A tryptophan just ahead of two closely spaced cysteines marked the binding site on the target, a thioredoxin domain-containing protein. All structures and binding outcomes described here were computed, not measured.

Target sequence: MVSLKESLGKITIVDFWASWCGPCRAENPNMVALYKDFHSKGLNIIGVSLDKDAAKWKEAIAKDKLVWTQVSHLKYWDEPIAAQYQVQVIPAPFILDASGKLIAKDLKGEALRAKIAELLSK

Starting minibinder, 92 residues: DFHLSEEEREEAIEMIEEAIRKAGGNRRAVRLLRDLLRAVRRGDLSERRMRRRIRRIARYANEDVMNILIELAGFFYFSDLSGALYQYAMSQ

Binder helices 4 and 5 lay against this tryptophan, target W20, and the target loops bearing Y76, W77 and I90. Each candidate was made from and compared with the reference, the best design up to that point.

## Candidate 1: E71Y

Predicted affinity fell sharply after E71Y. In helix 4, binder E71 had rested against target W20 and Y76, hydrogen-bonded to the latter and formed a salt bridge with target K56. Tyrosine is bulkier and lacks the charge, and the variant could not be placed reliably.

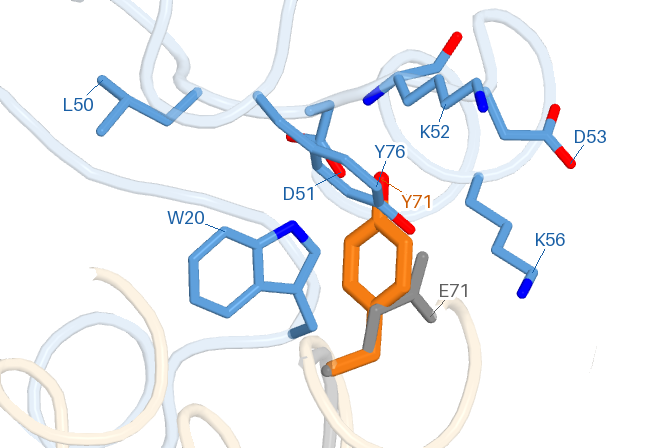
E71Y laid onto the reference pose, with the old side chain gray, the new one orange and target residues, including W20, K56 and Y76, blue. Here and below, any dashes link polar atoms that lie close in one sampled model; the discussion ignores those that don't recur across predictions.

## Candidate 2: E7L+S79F

E7L+S79F was computed to be strongly unfavorable, yielding no dependable complex. Binder E7, in helix 1, had paired with target K63, while binder S79, in helix 5, had touched target W77 and I90 and hydrogen-bonded to the latter's backbone. Neither new side chain could make these polar contacts, but their effects were not separated.

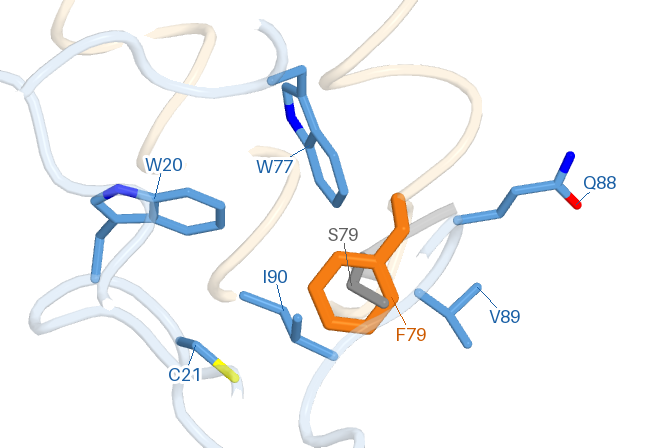
S79F among target W20, W77, V89 and I90.

## Candidate 3: E7N

E7N produced about the same predicted binding as the reference and was not kept. Asparagine gave up the salt bridge to target K63 and found no stable substitute, suggesting that this ion pair contributed little.

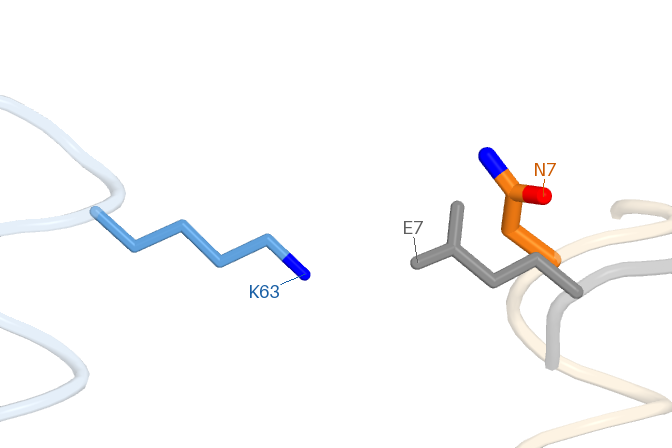
E7N beside target K63.

## Candidate 4: D80R

The modelled effect of D80R was detrimental. Binder D80, in helix 5, had only grazed target V89, whereas arginine lay against it. Binder S79 also shifted its packing from target I90 to V89, a disturbance that may have outweighed the added contact.

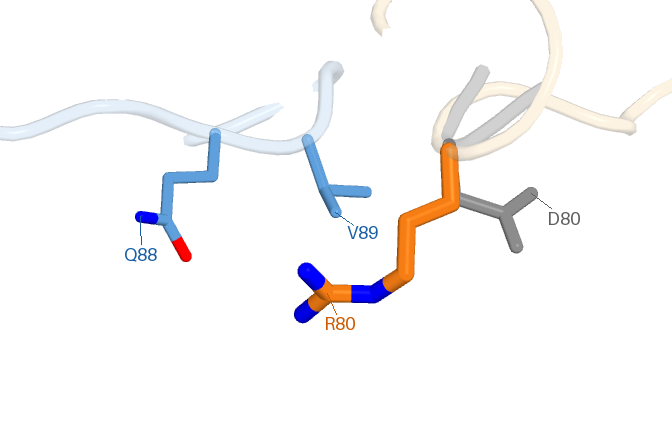
D80R near target Q88 and V89.

## Candidate 5: E71L

Computed affinity dropped steeply with E71L, and no reliable binding mode emerged. Leucine could in principle cover target W20 and Y76, so the likelier cost was losing the salt bridge and hydrogen bond.

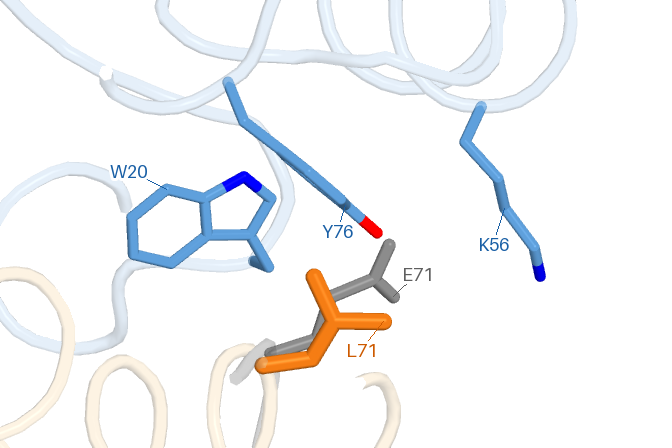
E71L with target W20, K56 and Y76.

## Candidate 6: Y77Q

Y77Q had essentially no predicted effect and was not adopted. Binder Y77, in the loop between helices 4 and 5, had covered target G22 and P23. Glutamine retained only the proline contact, which apparently sufficed.

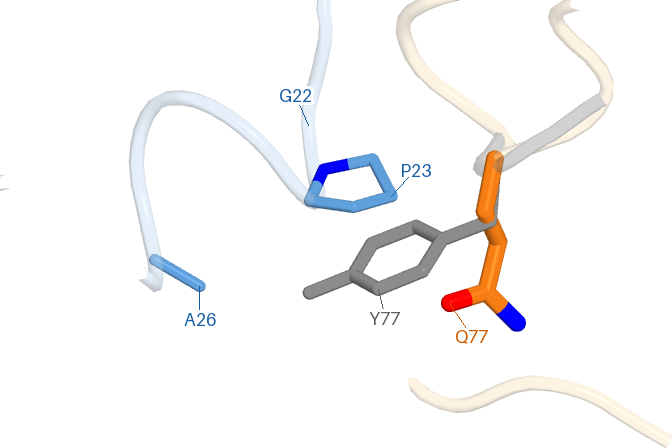
Y77Q beside target G22, P23 and A26.

## Candidate 7: E71R

E71R produced far looser predicted binding, with no trustworthy placement. A positive charge replaced the carboxylate that had paired with target K56, plausibly turning attraction into repulsion.

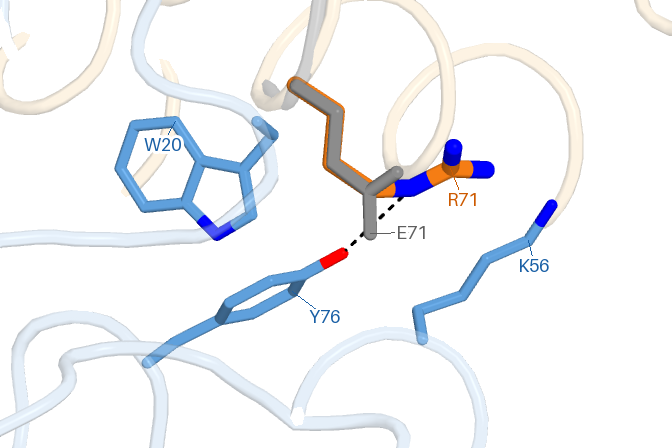
E71R near target W20, K56 and Y76.

## Candidate 8: E71V

The computed effect of E71V was severely detrimental, again leaving the complex undefined. Aromatic, aliphatic and basic replacements had now fared alike, pointing to their shared lack of a carboxylate for target K56 and Y76.

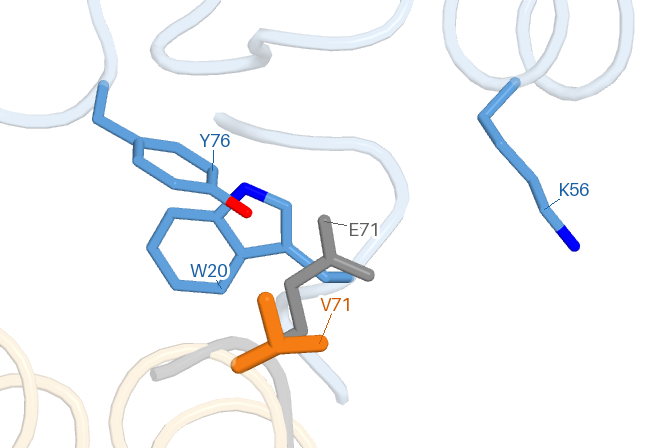
E71V alongside target W20, K56 and Y76.

## Candidate 9: S82V

Expected affinity decreased greatly after S82V, and the binder's position became uncertain. Binder S82, in helix 5, had sat against target W77 and hydrogen-bonded to it. Valine removed the hydroxyl and may also have crowded the indole ring.

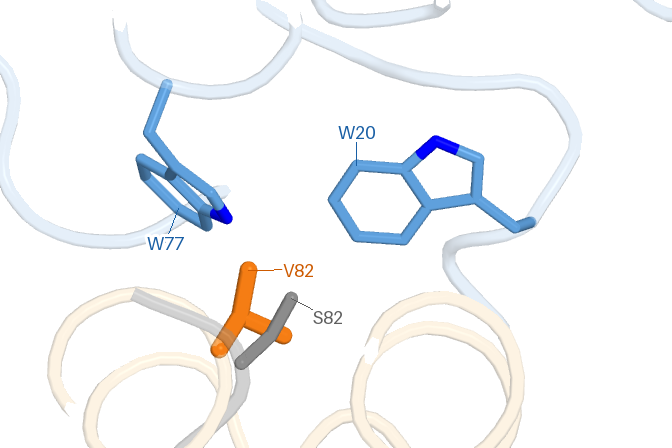
S82V laid onto the reference pose, with target W20 and W77.

## Candidate 10: S79T

S79T was predicted to be favorable and became the reference. Threonine preserved both the packing on target I90 and the hydrogen bond to its backbone, while trading contact with target W77 for P23. Its extra methyl group probably improved the nonpolar fit without sacrificing the hydroxyl.

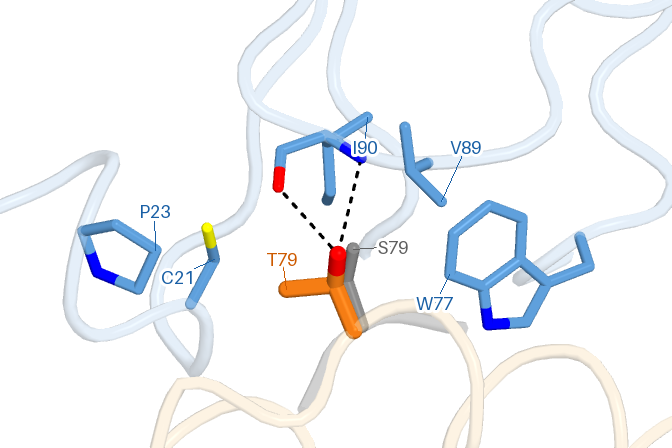
S79T among target P23, W77 and I90.

## Candidate 11: Y86F

Y86F produced tighter modelled binding and was carried forward. This helix 5 ring lost its hydrogen bond to target D78 but still lay across target Y76, W77 and D78. Target Y76 also gained packing from binder I70 and a backbone hydrogen bond from binder N67, suggesting that helix 4 had settled more snugly.

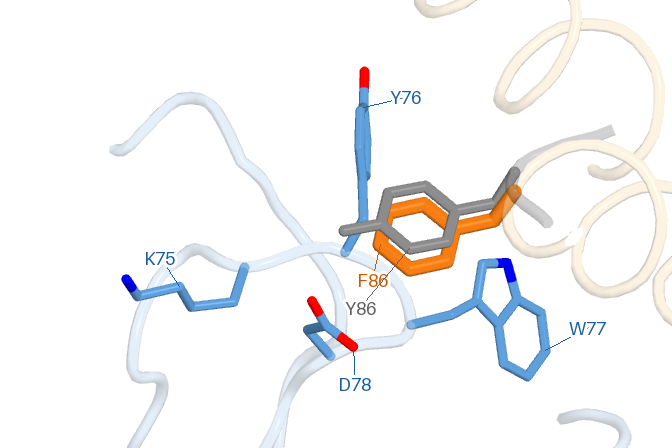
Y86F beside target Y76, W77 and D78.

## Candidate 12: N67F+F75V

The predicted effect of N67F+F75V, both in helix 4, was neutral, and the reference stood. Binder F67 still touched target Y76, but the hydrogen bond there and the packing by binder I70 disappeared. Binder V75 kept the main-chain hydrogen bond to target W20. Two negligible effects or two opposing ones could explain the result.

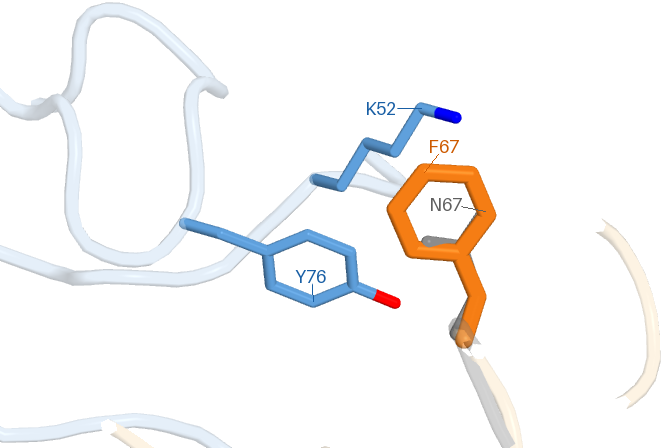
N67F near target K52 and Y76.

## Candidate 13: D80L

Predicted affinity declined drastically following D80L, with no credible bound arrangement. Binder D80 had merely brushed target V89, so its contacts did not explain so large a loss.

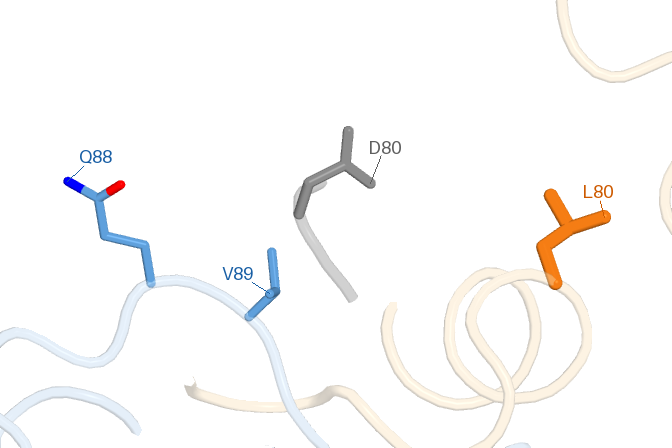
D80L laid onto the reference pose, with target Q88 and V89.

## Candidate 14: G74V+F75T

G74V+F75T was modelled as highly unfavorable and gave no reliable complex. Binder G74 and F75 had formed backbone-to-backbone hydrogen bonds with target G22 and W20, respectively. A side chain at the glycine could obstruct such a close approach, although neither replacement was tested alone.

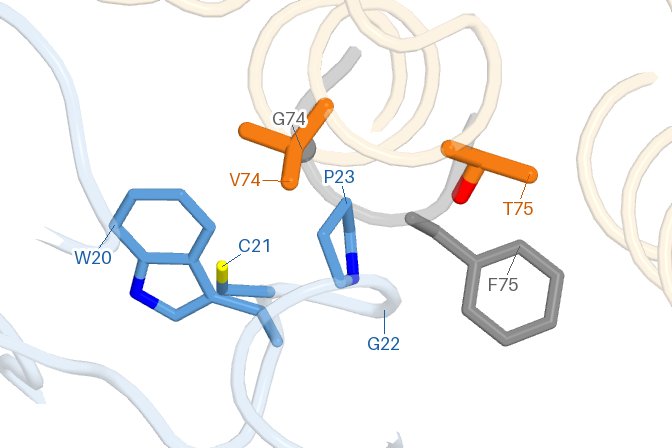
G74V+F75T alongside target W20, C21, G22 and P23.

## Candidate 15: Y77K

Y77K produced much looser computed binding, and the binder could not be positioned with confidence. Because glutamine had been tolerated, losing the ring seemed an insufficient explanation. A positive charge may have suited the uncharged surface of target G22 and P23 poorly.

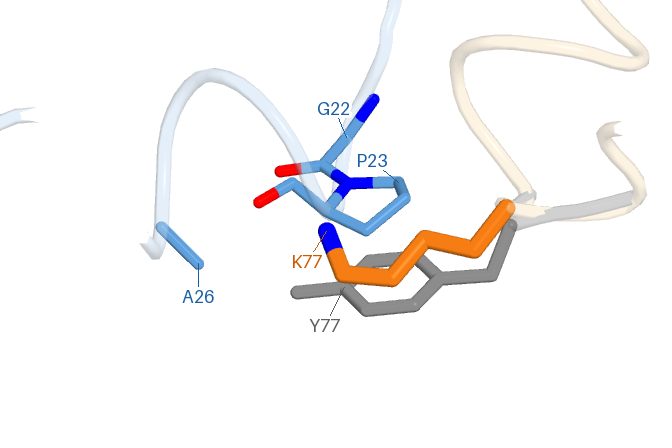
Y77K laid onto the reference pose, with target G22, P23 and A26.

## Candidate 16: F75V

The predicted effect of F75V alone was favorable, and it joined the reference. The main-chain hydrogen bond to target W20 persisted, so the contacts offered no reason for the gain. The result implied that N67F had cancelled this benefit in candidate 12.

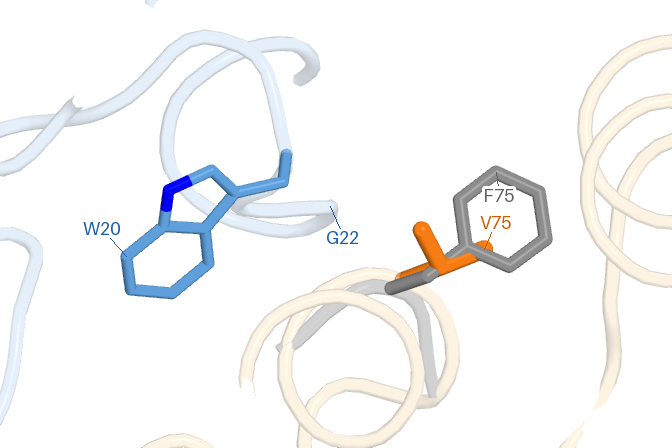
F75V beside target W20 and G22.

## Candidate 17: V75M+F86Y

Modelled affinity decreased after V75M+F86Y. Binder M75 kept the backbone bond to target W20 and binder Y86 regained its hydrogen bond to target D78, while binder E7 lost its pairing with target K63. Each replacement removed a residue previously favored on its own, so either or both could have been responsible.

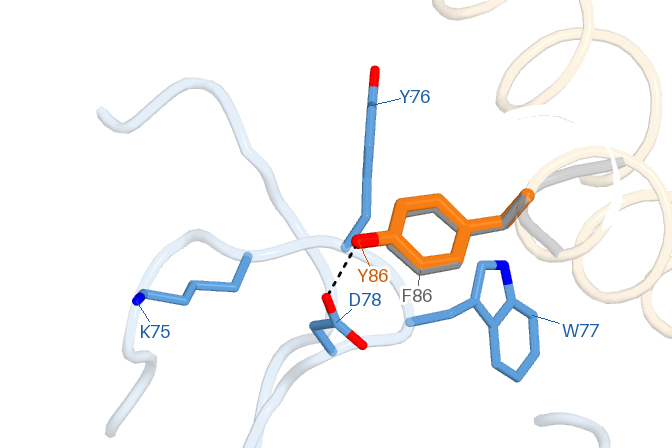
F86Y with target Y76, W77 and D78.

## Candidate 18: G83R+M90K

G83R+M90K was computed to be favorable, and both were retained. In helix 5, binder G83 and M90 had scarcely reached target W77 and D78, respectively. Arginine now lay against target W77 and Q88, and lysine packed against target D78 and formed a salt bridge with it. Broader coverage and charge pairing may both have helped, but neither was isolated.

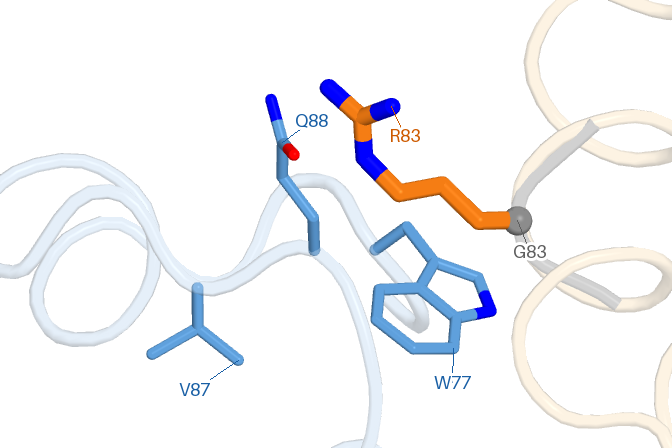
G83R near target W77, V87 and Q88.

## Candidate 19: E7Y

E7Y produced roughly equivalent predicted binding and was not kept. The salt bridge to target K63 gave way to a glancing contact, again suggesting that it was dispensable.

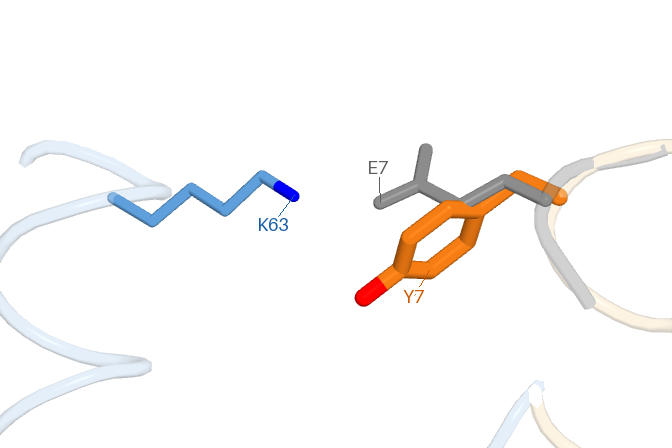
E7Y beside target K63.

## Best design and target preferences

The best design was candidate 18, which carried F75V+S79T+G83R+Y86F+M90K and was predicted to bind far better than the start.

Final sequence: DFHLSEEEREEAIEMIEEAIRKAGGNRRAVRLLRDLLRAVRRGDLSERRMRRRIRRIARYANEDVMNILIELAGVFYFTDLSRALFQYAKSQ

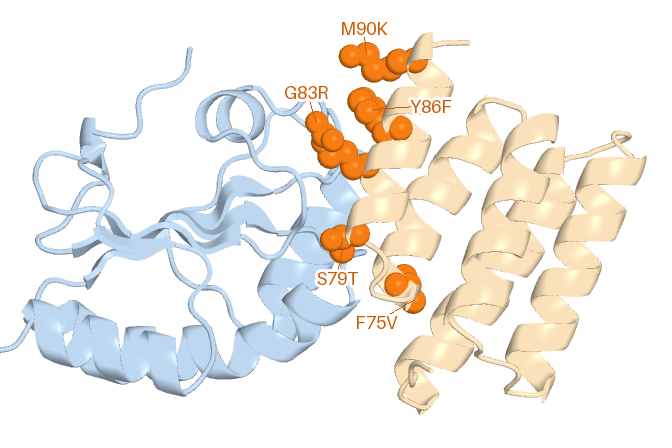
The final complex, with the target pale blue, the binder pale orange and side chains differing from the start as orange spheres.

In binder helix 4, the predictions favored glutamate at 71, where one side chain engaged target W20, K56 and Y76. They also favored asparagine over phenylalanine at binder 67, and valine over phenylalanine at binder 75, which together with G74 bonded to the target backbone.

In binder helix 5, they favored small hydroxyl-bearing residues: threonine at 79 for the backbone of target I90, and serine at 82 for target W77. Phenylalanine at binder 86 suited the target Y76–D78 stretch better than tyrosine despite its missing hydroxyl, and the long, basic binder residues R83 and K90 were favored as a pair. Binder position 7 was permissive, and position 77 accepted tyrosine or glutamine.

The predictions argued against removing the binder's carboxylate at 71 or hydroxyl at 82, placing lysine at 77, or exchanging D80 for arginine or leucine, however slight its contact. Valine at binder 74 and phenylalanine at 79 were also suspect, though each was seen only alongside another replacement.